# Reading a minibinder's interface with SAP18

The surface this binder covers on bovine SAP18, a histone deacetylase complex subunit, combines an exposed strand, a neighbouring helix and several loops. The 90-residue minibinder pairs its second strand with the target's strand and lays its helices against the surrounding surface. All structures and binding effects described here are computed, and none has been measured.

Target sequence: AVESRVTQEEIKKEPEKPIDREKTCPLLLRVFTTNNGRHHRMDEFSRGNVPSSELQIYTWMDATLKELTSLVKEVYPEARKKGTHFNFAIVFTDLKRPGYRVKEIGSTMSGRKGTDDSMTLQSQKFQIGDYLDIAITPPNRAPPTSGRMRPY

Starting binder: QKFGILDLEPKSGEESTEDRYEEHMEESMSNKSPLIERIYDEEAGKIAEEFYNFIVRKSREKRERGESPTVTQEELREWLKEFKKERAAQ

Here is the predicted structure of the unmutated complex.
């Protein structure tokens, strides 16, 4: 009770405040990726256990989805292919309830500007201790055995 | 926009893993670009995870006090000192 009410009051709807990167230390952002367009199941996150696809990134809360996409592409060059889609979600928990929950926040695409490119973690109320899960969808290609989709 | 790599090298010589990790954290604080972190040995990884959990706890306490959600470099240095003190008492 106390933690959740204090947390809500501390994370109320105030304007986004600028980050002074000269005085603010970067935070360790724990990022998890998939390559099938689906976020990790929340039961893959537990005390002391996380998916194996972890990237550990020090950055600031004003990091944008575009900036984060660029960092992911440095680790996974195949994601640079034009049309690759990145769906971003915050994975979080609180002390009142067991288990992790997911909040999808926005998306980007390789080779295309999008309206979410400038969205920041701060604007989505990311808190230190949250994880970032990124569902990566390669450009749309039918598997050989399924053939080409016929347009309707 | 540029990024860097922040490596915590495998243990060599007589420097303690805690001292190596402290230097690693100072490097992360002094950098002005986003970093991809790589930690190569299991002992350092355990310390890093413990400190991460320490940071998460301290950050929650800040929020409960109504303080800024960001962490200053001065605060992180203080937290690292507290963390080392707590580990030594265990």

Mutations are always in the binder. Each mutant is compared with its parent, the best design up to that point.

## 1. F3L/L35I

What follows from F3L in the N-terminal loop and L35I in the second strand?

The mutant ranks worse. F3 rests against target L71 and E74, whereas L3 finds no lasting contact. I35 keeps the backbone hydrogen bond to target Y58, so losing the aromatic ring is the likelier cost, though neither mutation is tested alone.

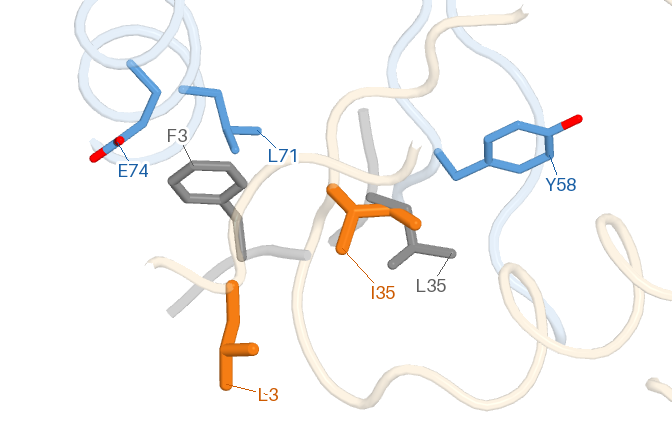
F3L and L35I with target Y58, L71 and E74, showing old side chains in gray, new ones in orange and target residues in blue. Throughout, dashed lines are the polar contacts of just the one model drawn; the discussion ignores those that don't recur across predictions.

## 2. N31S

Does a smaller polar residue in the loop after the first helix matter?

N31S comes out ahead in the prediction and becomes the parent. Asparagine only grazes target W60, and serine only grazes target P26 and W60, so the contacts do not explain the gain.

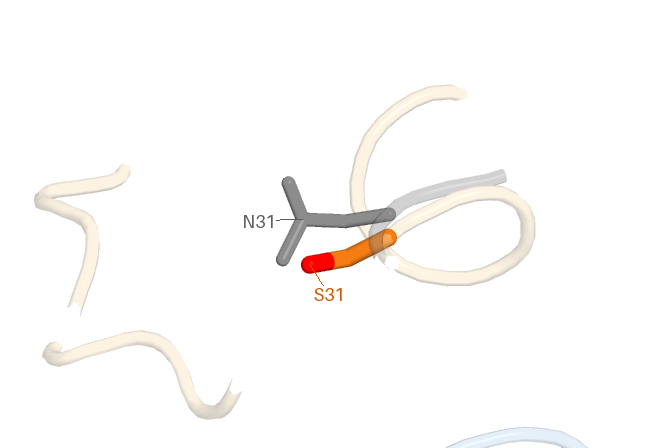
N31S, with no target residue near enough to be drawn.

## 3. T70N

How does T70N fare in the loop before the third helix?

It ranks about level, and the parent stays. Both small polar side chains lie against target T24. Elsewhere, binder L35 gains contact with target Y58 while binder R60 leaves target L95.

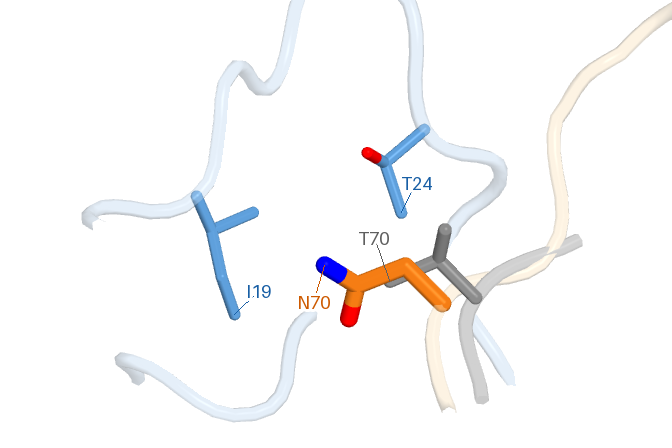
T70N beside target I19 and T24.

## 4. Q73I

What happens when Q73I puts a hydrophobic side chain in the third helix?

The mutant comes out behind in the prediction. Isoleucine still meets target K23 and C25 but lacks glutamine's hydrogen bond to the backbone of target E22. Binder M29 also loses touch with target C25. These losses may matter in this parent.

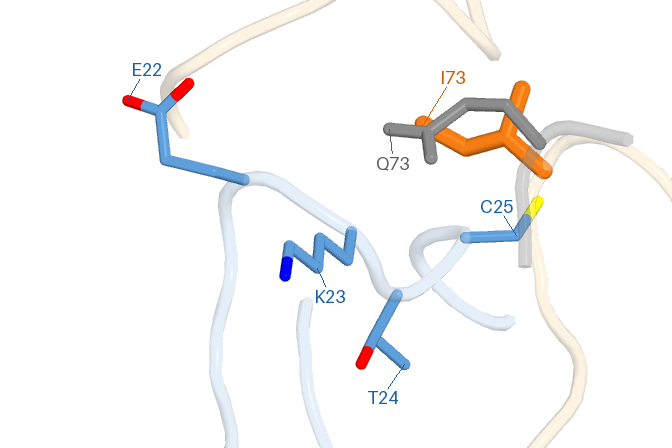
Q73I with target E22, K23, T24 and C25.

## 5. T72E/Q73H

What about histidine at that position, with T72E in the adjoining loop?

The ranking hardly moves, and the parent is kept. H73 lies along target K23, T24 and C25, and hydrogen-bonds to the target backbone at K23 instead of E22, plausibly an even trade. Binder position 72 stays at the fringe of the interface.

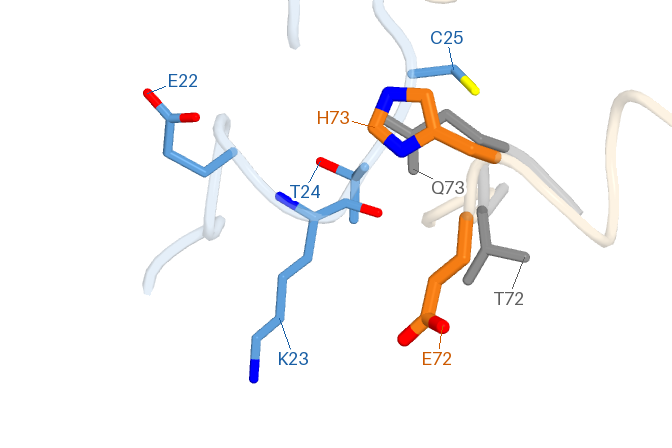
T72E and Q73H with target E22, K23, T24 and C25.

## 6. V56I/T72I

How does the binder take V56I in its second helix together with T72I?

This mutant ranks far worse. I56 still touches target G129 and I72 reaches target I128, but the binder shifts, losing the backbone hydrogen bond from its V71 to target C25. Extra bulk against a glycine could force that shift, as could the new hydrophobic contact; the pair leaves the cause open.

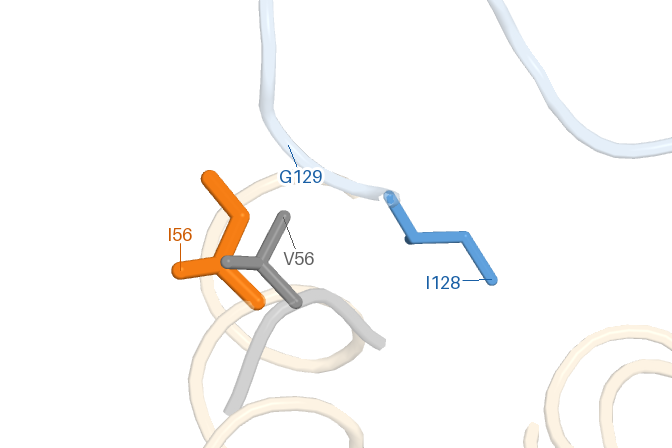
V56I beside target I128 and G129.

## 7. Q1H

What does histidine do at the binder's N-terminus?

Q1H ranks worse. Q1 has no stable partner in this parent, while H1 settles against target E74. However, binder F3 and I36 both lose target L71, suggesting that the new contact comes at the expense of more useful hydrophobic packing.

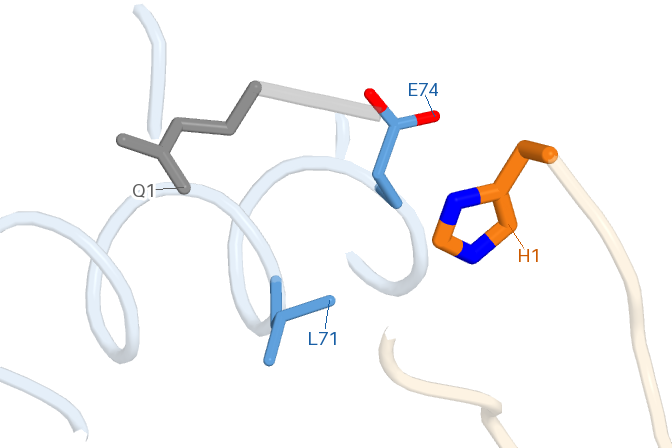
Q1H with target L71 and E74, the old binder overlaid on the new pose.

## 8. S28V/Q73I

Where does Q73I land when joined by S28V in the first helix?

The pair comes out ahead in the prediction, and both mutations are carried forward. V28 meets target Y58, as serine did, and may suit the ring better because it is nonpolar. I73 lies along target K23, T24 and C25, with a backbone hydrogen bond to K23. Since Q73I alone ranks worse on the same parent, S28V makes the difference here, though it is never tested by itself.

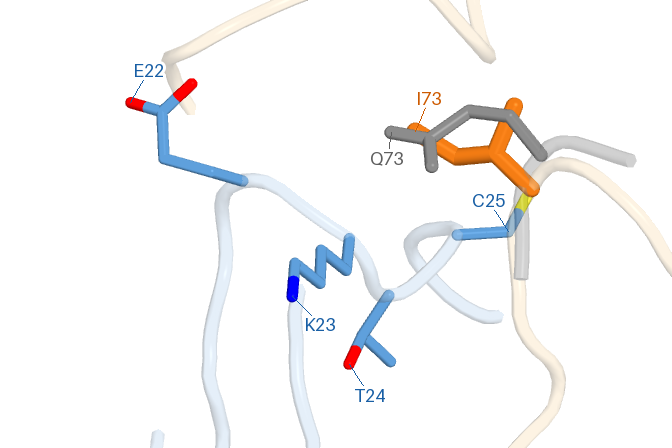
Q73I against target E22, K23, T24 and C25.

## 9. M25F/S33H

What comes of M25F in the first helix and S33H in the following loop?

The mutant ranks worse. F25 engages target Y58 more fully than methionine does, and position 33 still only brushes target W60. Binder P34 exchanges target W60 for T59, and binder E37 loses its packing with target Q56, so the added rings may disturb their neighbours.

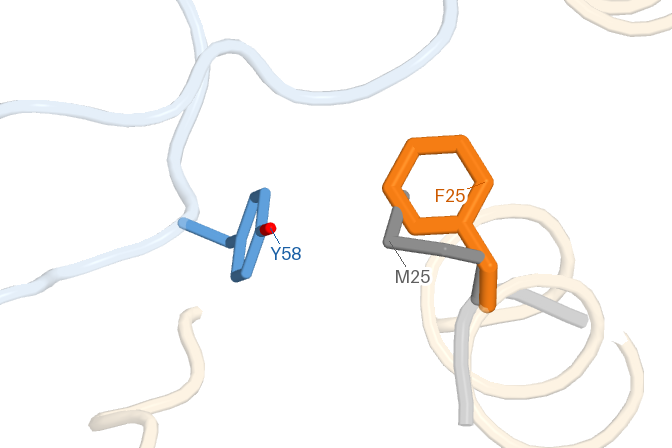
M25F beside target Y58.

## 10. S33R/E37M

How does S33R combine with E37M in the second strand?

The prediction is essentially a tie, and neither is kept. R33 stays marginal to target W60. M37 preserves the backbone bond to target Q56 and reaches target L28, perhaps offsetting the loss of glutamate's hydrogen bond to target Y58.

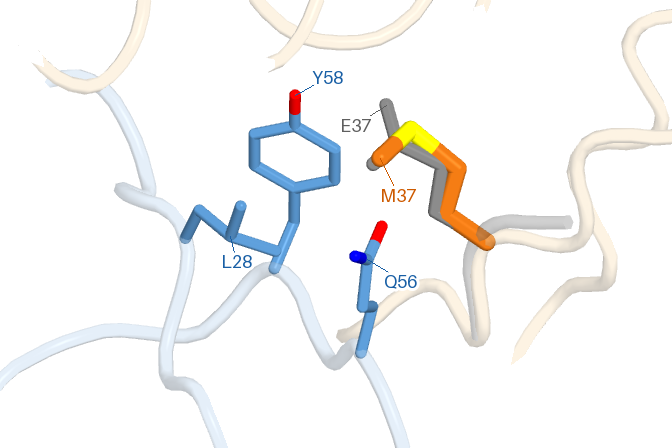
E37M with target L28, Q56 and Y58.

## 11. K32R/E37W

What if position 37 takes tryptophan, alongside the loop mutation K32R?

This pair comes out behind in the prediction. R32 retains the salt bridge to target E22. W37 adds contact with target L28 and gives up the hydrogen bond to target Y58, much as methionine does, so its rigid bulk may be the difficulty.

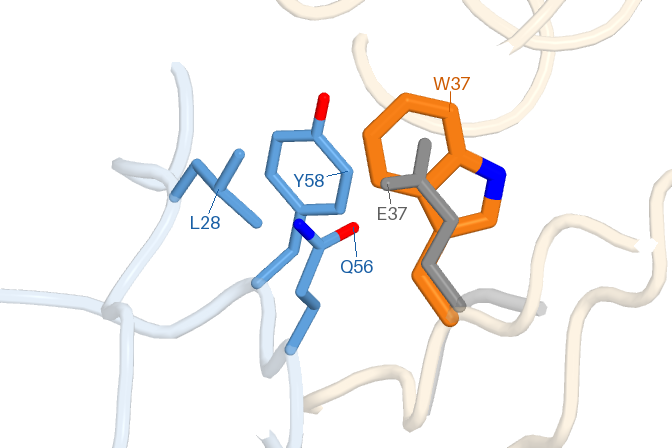
E37W with target L28, Q56 and Y58.

## 12. E37L

And leucine alone at position 37?

E37L ranks about the same and is not adopted. Leucine keeps the backbone pairing and still lies against target Q56 and Y58. Its side chain cannot hydrogen-bond to Y58, but binder H24 now does, which may compensate.

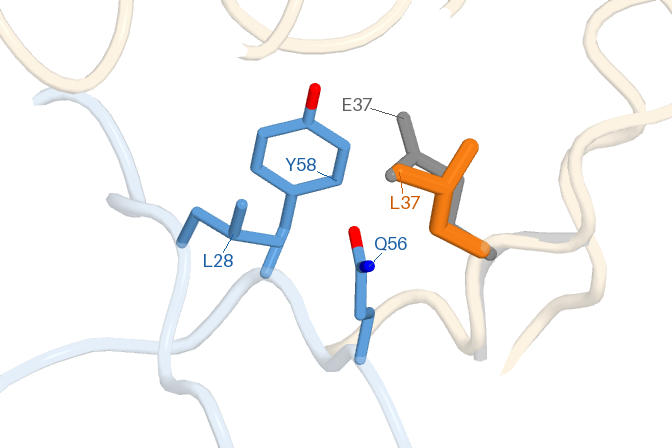
E37L with target L28, Q56 and Y58.

## 13. Y52F/I73Q

What results from Y52F in the second helix plus a return to glutamine at 73?

The mutant draws level, leaving the parent in place. F52 keeps target L28 and R30 and adds target Y131, suggesting that the hydroxyl is dispensable. Q73 retains only target C25, while binder M29 regains that same residue. Opposing effects could be cancelling.

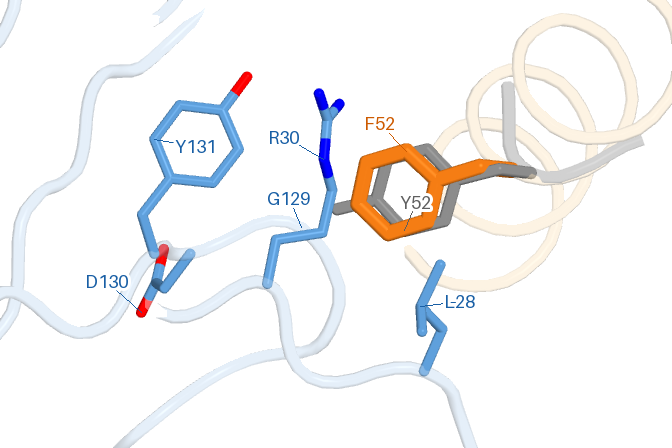
Y52F among target L28, R30, G129, D130 and Y131.

## 14. S33Y/T70N

How do the loop mutations S33Y and T70N fare together?

They rank slightly better and enter the parent. Y33, like serine, only skims target W60, while position 70 moves from target I19 to T24. T70N alone makes no clear difference on an earlier parent, and S33Y is not isolated, so the small gain cannot be assigned.

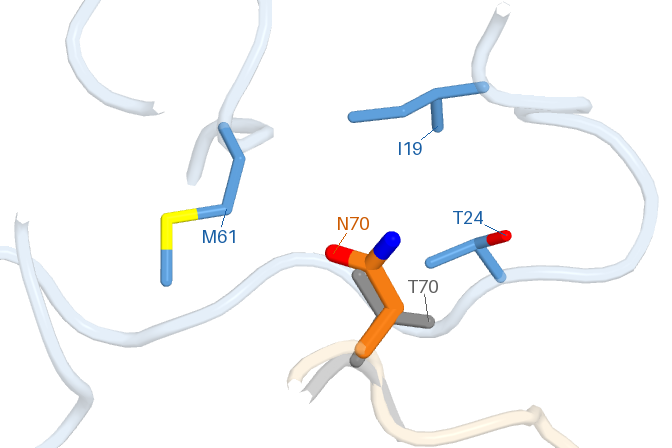
T70N near target I19, T24 and M61.

## 15. E37W

What does E37W do by itself in this parent?

It ranks worse. Tryptophan again reaches target L28 and forfeits the hydrogen bond to target Y58, while neighbouring binder I36 loses target V75. With K32R absent, the setback belongs to tryptophan, whose ring may unsettle the strand's packing.

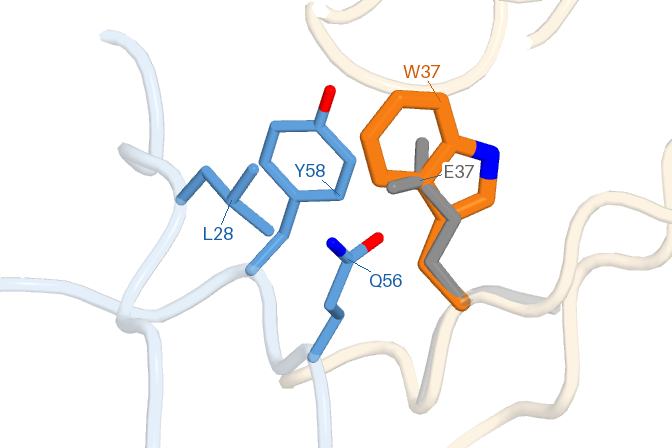
E37W beside target L28, Q56 and Y58.

## 16. E37M

How does E37M do without an accompanying mutation?

It comes out behind in the prediction. M37 keeps the backbone bond to target Q56 and touches target Y58, but loses the Q56 packing and the Y58 hydrogen bond. This time it does not reach target L28, which may explain the contrast with S33R/E37M.

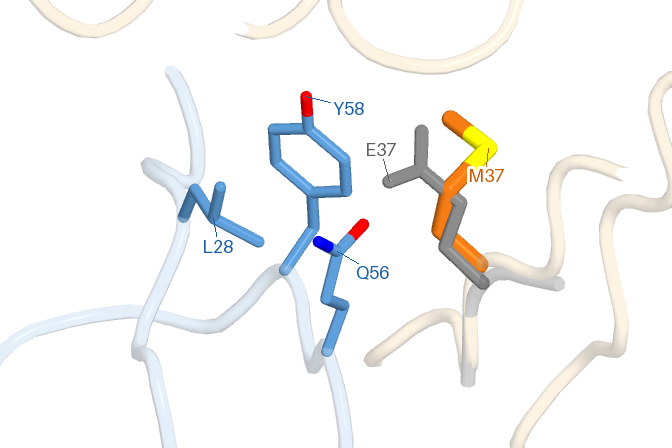
E37M beside target L28, Q56 and Y58.

## What SAP18 wants from a binder

The best design is mutant 14, which carries S28V/N31S/S33Y/T70N/Q73I. It ranks far better than the start, and its interface is confidently predicted.

Final binder: QKFGILDLEPKSGEESTEDRYEEHMEEVMSSKYPLIERIYDEEAGKIAEEFYNFIVRKSREKRERGESPNVTIEELREWLKEFKKERAAQ

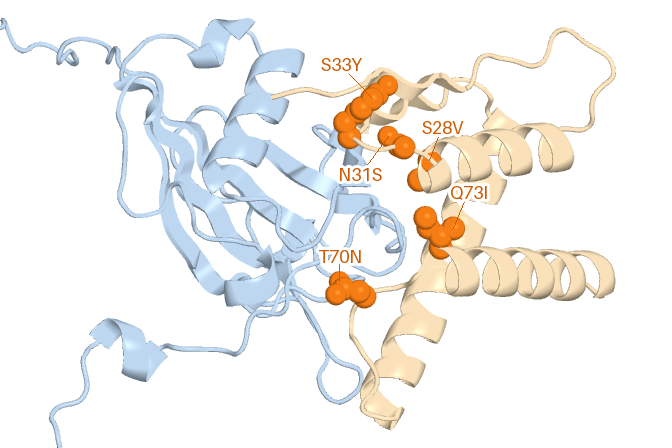
The final complex, with the target pale blue, the binder pale orange and side chains that differ from the start as orange spheres.

The predictions favor a paired strand, with binder L35 and E37 making backbone hydrogen bonds to target Y58 and Q56, respectively. Glutamate at 37 also bonds to the Y58 side chain, and no replacement tried ranks better, though leucine ties. Nearby, they favor a small hydrophobic valine at binder position 28, facing target Y58, and serine at 31, for reasons the contacts leave unclear.

On one flank, the binder's aromatic F3 and nonpolar P34 and I36 cover the target helix around L71 and V75. On the other, an aromatic ring at binder position 52 meets target L28 and R30, compact binder V56 faces target G129, and binder V71 and I73 bond to the backbone of target C25 and K23. The preferred side chain at 73 depends on the rest of the binder.

The predictions argue against tryptophan at 37, methionine there on its own, histidine at 1, and the pairs F3L/L35I and M25F/S33H. Above all they disfavor V56I/T72I, which gains contacts but displaces the binder and breaks a backbone hydrogen bond.